Client: The target is a bacterial Hsp20/alpha crystallin family protein: MTLADWAPRVDIQETQEEFLIHAELPGVKKDDVKLTVKDGTLTIQGERQQAKEERGSKFHRTERMYGSFMRSFSLPEGVKEDKVGAAYKDGMLTIHLPKSQEPKAKPVEIKIQ

The starting minibinder is: ELLTARVFFRVRRRVRRVARRNGLRLERLSLSQDYDRDDLFNARARLVGPGKPAVDIEFQVILEPSGRLEFIILAVRYSR

This is the structural model for those sequences.
Amino acid sequence: MTLADWAPRVDIQETQEEFLIHAELPGVKKDDVKLTVKDGTLTIQGERQQAKEERGSKFHRTERMYGSFMRSFSLPEGVKEDKVGAAYKDGMLTIHLPKSQEPKAKPVEIKIQ
Amino acid sequence: ELLTARVFFRVRRRVRRVARRNGLRLERLSLSQDYDRDDLFNARARLVGPGKPAVDIEFQVILEPSGRLEFIILAVRYSR
Repeated sequence: MTLADWAPRVDIQETQEEFLIHAELPGVKKDDVKLTVKDGTLTIQGERQQAKEERGSKFHRTERMYGSFMRSFSLPEGVKEDKVGAAYKDGMLTIHLPKSQEPKAKPVEIKIQ
Repeated sequence: ELLTARVFFRVRRRVRRVARRNGLRLERLSLSQDYDRDDLFNARARLVGPGKPAVDIEFQVILEPSGRLEFIILAVRYSR
């Protein structure tokens, strides 16, 4: 059934300037996480490597727990894909998806003389 | 694929509609999947408008097997 398959838990927030995605990646090293934006799709992928089998164990079995993950998300319209940023700290990947701002269009008032 | 994201944007659309009917706009929305239940999402929204107190709403969303969303309001707070 579910051996070694996992997905990061994700929280999503929206502010006036951006969408924020917080992905929980406990035990995942920064160098083992890849974030890509392609054709309106954001993909989070990487690998969580299992710690070495009990330190000092006489048993020689060393297994890298299969902890690969890959999850994709279709970006909403109005996200500046070229301005997407991310930071990784303490097992949390924070992804910033800045929103586009369109110039305000105001109706032209025509005065009747 | 990211179920939370799909639910988030459906909730956002609903909350924005409610806000507009009350002369408010959505300033902040958060949604996270419950740690114990895959079909339950915990959410908070802040609605604001000129000359009106801010409205903070704490609610839950249940994704029914049919694909429908059920909303459960937990708290509504008014503040400046």

Consultant: Every structure and binding verdict here comes from computation, not measurement.

Client: Tell me plainly, does swapping the binder's L to E at position 2, R to L at 12 and L to M at 29 help or harm?

Consultant: It harms predicted binding badly, leaving no reliable pose. L2 lies against target R71, S72 and F73, while R12, on the first helix, forms a salt bridge with target E14. Putting charge on a greasy contact and removing that bridge could both cost. The starting design remains the template, our best so far.

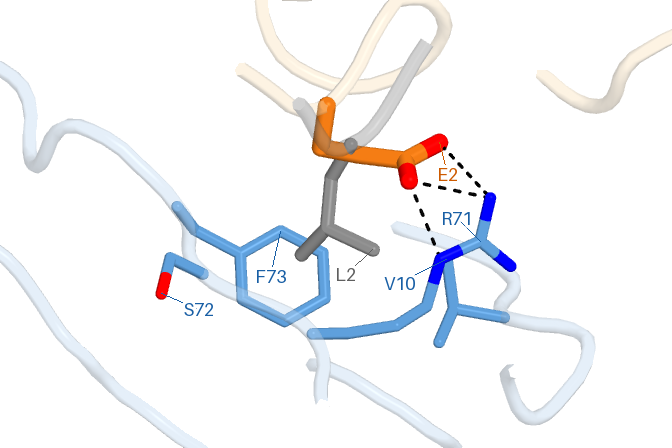
L to E at position 2 beside target V10, R71, S72 and F73, with the old side chain gray, the new orange and the target blue. In every panel, a dashed line is a polar contact in that particular model; some don't hold up in repeat predictions, and the text doesn't count them.

Client: Would L to M at position 2, F to M at 8 and E to D at 27 be expected to raise or lower binding?

Consultant: Lower it sharply, the prediction says. The helix's F8 rests on target I12, Q13 and F19, and flexible methionine may replace that flat ring poorly. With no trustworthy complex, I can't apportion blame.

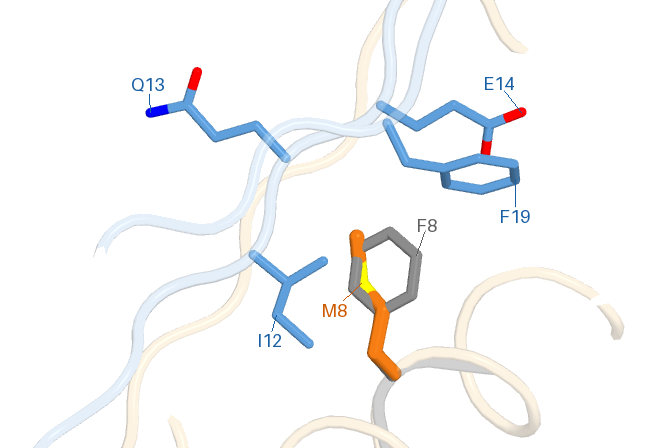
F to M at position 8, laid onto the earlier pose, with target I12, Q13, E14 and F19.

Client: True or false: R to E at position 25 weakens predicted binding.

Consultant: False; predicted binding barely shifts. R25, on the first strand, only grazes target Q16, and glutamate makes no lasting contact, so charge here seems unimportant. The template stays.

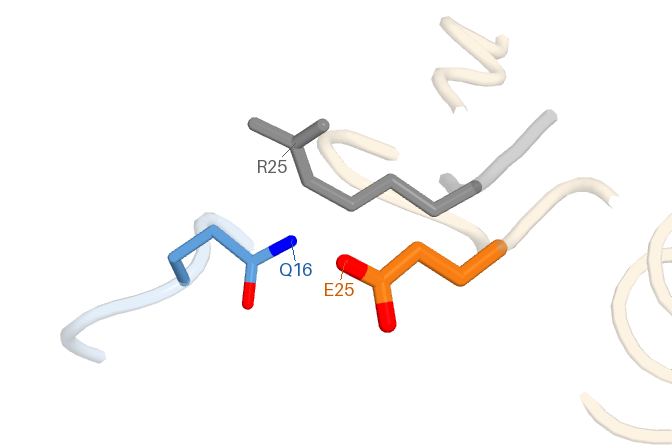
R to E at position 25, with target Q16.

Client: My colleague thinks the mutant with A to Y at position 5 is predicted to bind more poorly. Is that so?

Consultant: No, it is predicted to bind more strongly. Alanine on this helix touches only target F73. Tyrosine also reaches target I12 and hydrogen-bonds to the backbone of S74, although the binder's T4 loses touch with I12. A ring with a polar tip seems suited to a hydrophobic patch bordered by exposed backbone. This becomes the template.

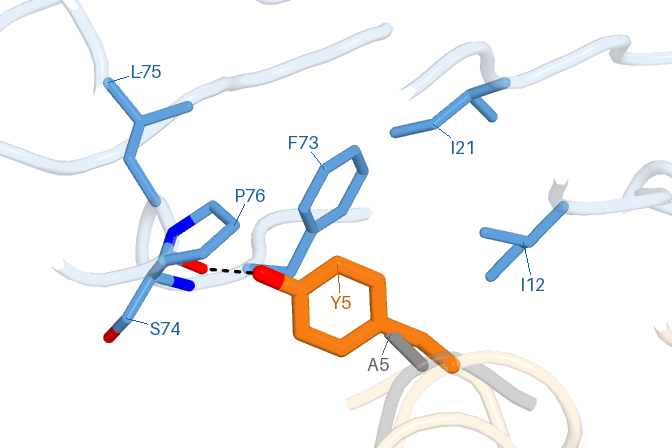
A to Y at position 5, with target I12, I21, F73, S74, L75 and P76.

Client: What's the effect of L to A at position 26, L to E at 29 and S to Q at 30?

Consultant: Negative, in the prediction. Position 29 keeps its backbone hydrogen bond to target E14 but now puts a negative charge beside it, and the two may repel. Position 30 still touches target Q13, and 26 stays marginal. The binder's R16 gains a salt bridge to E14, but F8 loses target Q13 and R12 loses target F19. We keep the template.

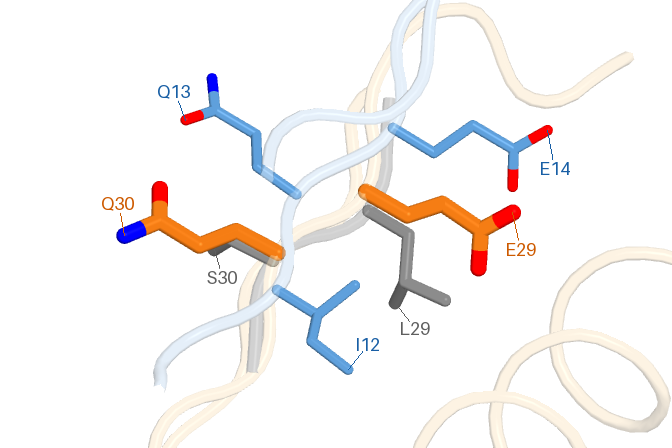
L to E at position 29 and S to Q at 30, with target I12, Q13 and E14.

Client: Can I order L to W at position 26, E to W at 27 and R to K at 28 without losing predicted binding?

Consultant: Yes, predicted binding holds steady. Along the strand, W26 settles against target E14, which leucine only brushed, W27 keeps contact with target Q16, and 28 remains peripheral. Extra bulk on this polar edge appears to buy little, so the template stands.

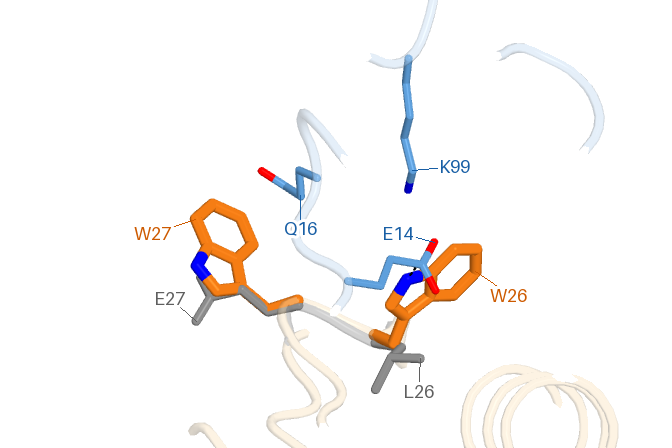
E to W at position 27 and L to W at 26, with target E14, Q16 and K99.

Client: Do F to L at position 8, R to M at 28 and L to K at 29 help or harm?

Consultant: They harm modelled binding severely, and no convincing placement emerges. Leucine keeps F8's hydrophobicity but lacks its broad face against target I12 and F19. That may matter, though the strand swaps near target E14 could contribute.

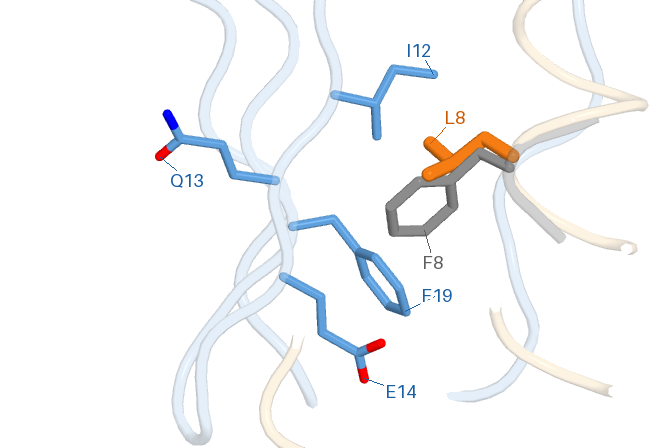
F to L at position 8, laid onto the earlier pose, with target I12, Q13, E14 and F19.

Client: Are F to Y at position 8, E to D at 27 and L to Y at 31 predicted to raise or lower binding?

Consultant: They are predicted to lower it greatly, with no dependable pose. In the template, L31 pairs backbone to backbone with target I12, which F8 also touches. An added hydroxyl at 8 or a bulky ring at 31 might crowd that junction.

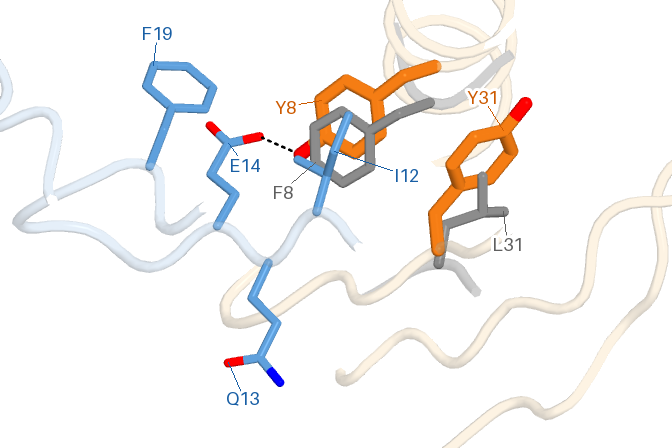
F to Y at position 8 and L to Y at 31, with target I12, Q13, E14 and F19.

Client: True or false: L to P at position 2, L to M at 29 and K to L at 52 are expected to make a weaker binder.

Consultant: False, it is predicted to be stronger. P2 keeps leucine's contacts with target V10, R71 and F73, M29 keeps the backbone bond to target E14, and loop position 52 stays off the interface. Proline may stiffen the binder's opening loop, but the contacts don't explain the gain. All three swaps enter the template.

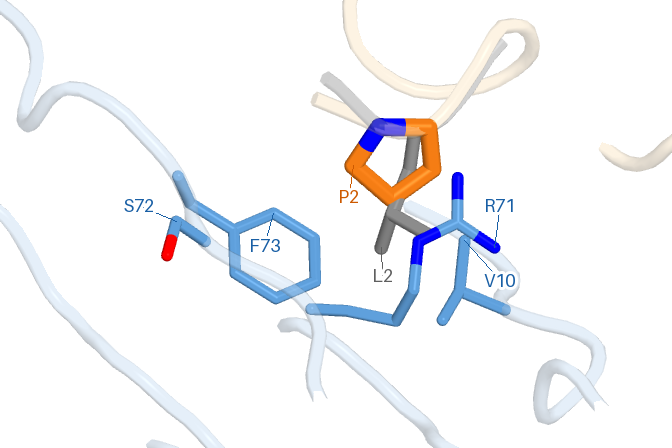
L to P at position 2, with target V10, R71, S72 and F73.

Client: My colleague expects poorer predicted binding from F to M at position 9, E to D at 27 and L to M at 31. Your opinion?

Consultant: The prediction agrees, by a wide margin, and offers no credible pose. The helix's F9 sits against target F19 and P76, both good partners for an aromatic ring. Losing it is a plausible cause, but the strand positions contacting target Q16 and I12 change too.

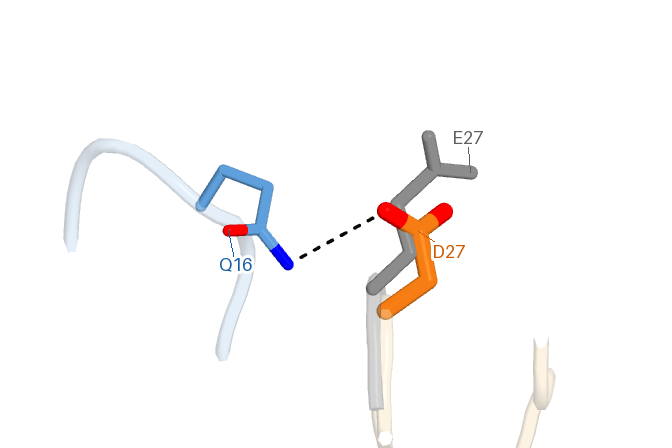
E to D at position 27, with target Q16.

Client: What does R to K at position 16 do?

Consultant: Neutral, as modelled. This helix position has no persistent target contact with either residue, and the charge is conserved. The template is unchanged.

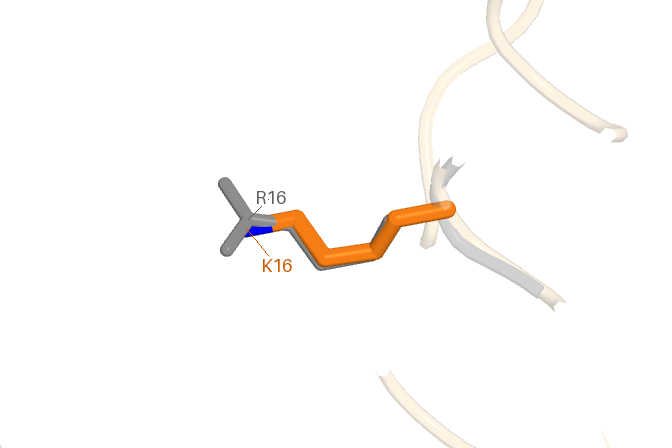
R to K at position 16, with no target residue close enough to draw.

Client: Can I safely order E to R at position 1, F to L at 9 and D to L at 34?

Consultant: No, predicted binding plunges and the pose becomes uncertain. E1 only skims target S72, while D34, in a loop, makes a backbone hydrogen bond to target R9. Removing the ring from target F19 and P76 is again a suspect, though not isolated.

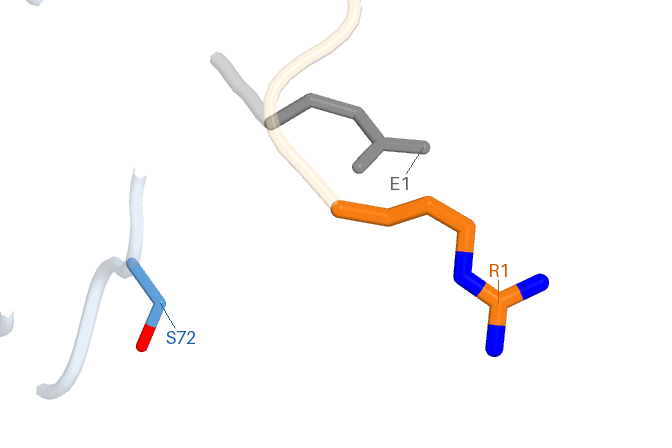
E to R at position 1, with target S72.

Client: Plainly, does F to Y at position 71 help or harm?

Consultant: Neither, according to the prediction. The binder's position 71, on its fourth strand, holds no contact with the target either way, so the hydroxyl gains no partner there. We keep the template.

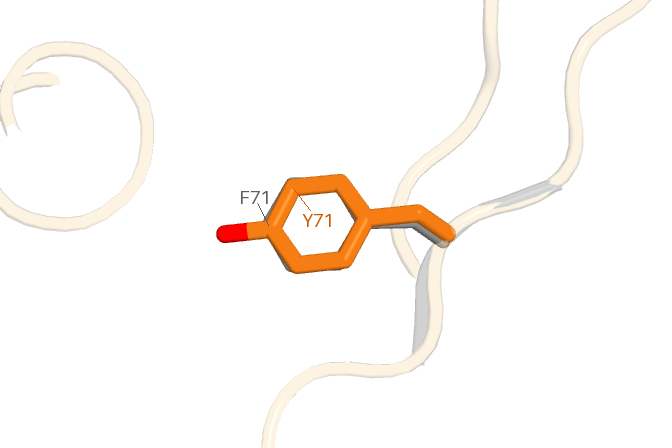
F to Y at position 71, with no target residue close enough to draw.

Client: Would F to W at position 8, R to H at 28 and Y to R at 35 be expected to raise or lower binding?

Consultant: Lower it steeply, as computed, leaving no settled complex. Tryptophan may be too large for F8's site. The loop's Y35 leans on target R9 and hydrogen-bonds to target E24, so arginine there could meet repulsion from R9. The binder's R28, which touches target T15, is also lost.

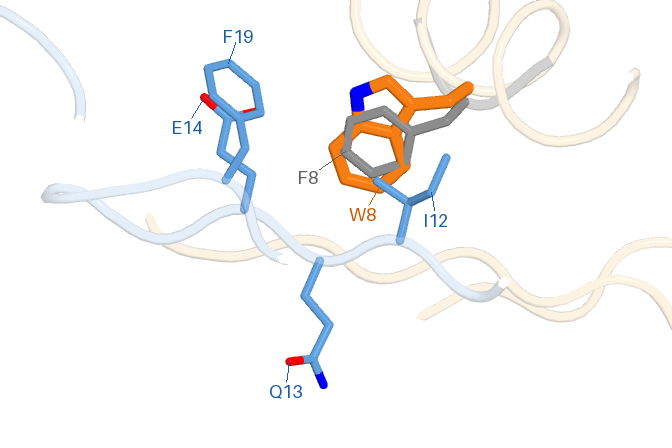
F to W at position 8, with target I12, Q13, E14 and F19.

Client: True or false: E to D at position 1, L to E at 31 and S to G at 32 weaken modelled binding.

Consultant: True, and drastically in the model, with no reliable docking. E1 is marginal, but L31 pairs with target I12 and S32 rests on target D11. Glutamate brings charge near a hydrophobic patch, and glycine tends to loosen strands, so either might undo the pairing.

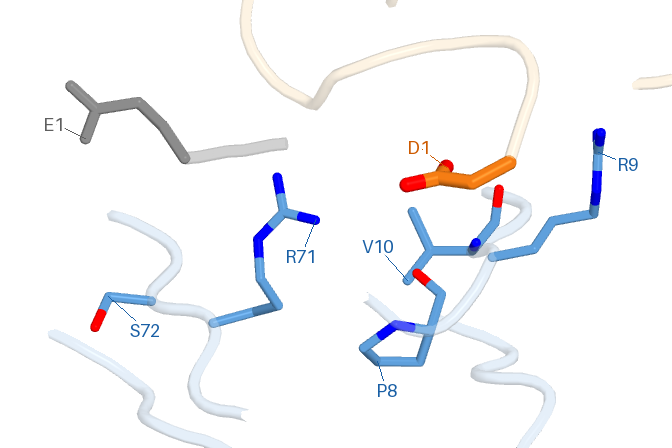
E to D at position 1, laid onto the earlier pose, with target P8, R9, V10, R71 and S72.

Client: My colleague suspects that N to R at position 22, N to H at 42 and E to R at 58 give poorer computed binding. Do they?

Consultant: No, predicted binding is stronger, and this mutant becomes the template. These positions, on the first helix and the second and third strands, have no stable target contact before or after. The added positive charge might act indirectly, but the contacts offer no explanation.

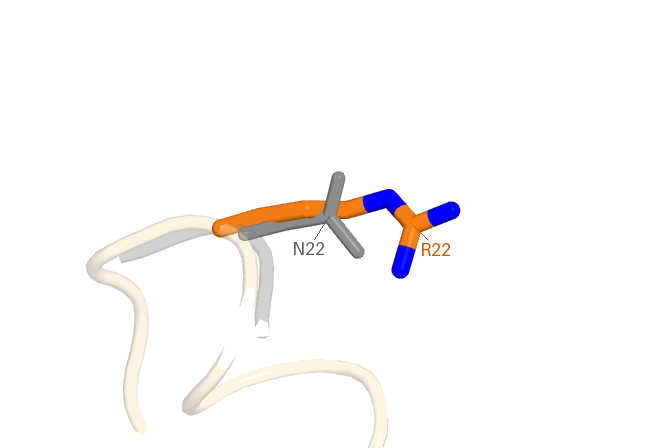
N to R at position 22, with no target residue close enough to draw.

Client: Which design comes out best?

Consultant: That last mutant, with a confident modelled interface and far better predicted binding than the start. It carries P2, Y5, R22, M29, H42, L52 and R58: EPLTYRVFFRVRRRVRRVARRRGLRLERMSLSQDYDRDDLFHARARLVGPGLPAVDIRFQVILEPSGRLEFIILAVRYSR

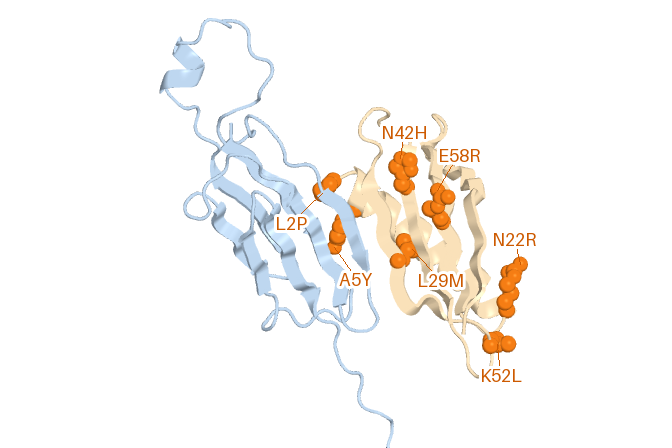
The final complex, target pale blue and binder pale orange, with side chains that differ from the start as orange spheres.

Client: So what does this target want from a binder?

Consultant: The predictions favor an aromatic helix face over the target's I12, I21, F19, F73 and P76. That means tyrosine at binder position 5, the only swap that improves things on its own, and phenylalanine at 8 and 9. Proline fits at 2, against target V10, R71 and F73, and R12 supplies a salt bridge to target E14.

Alongside, they favor a strand whose backbone at 27, 29 and 31 pairs with target Q16, E14 and I12, with leucine or methionine at 29 and leucine at 31. Beyond it, Y35 offers a ring to target R9 and a hydroxyl to E24.

They argue against replacing F8, F9 or L31, placing acids at 2, 29 or 31, or putting glycine in that strand. Those warnings all come from combined swaps, so each individual cause remains an inference.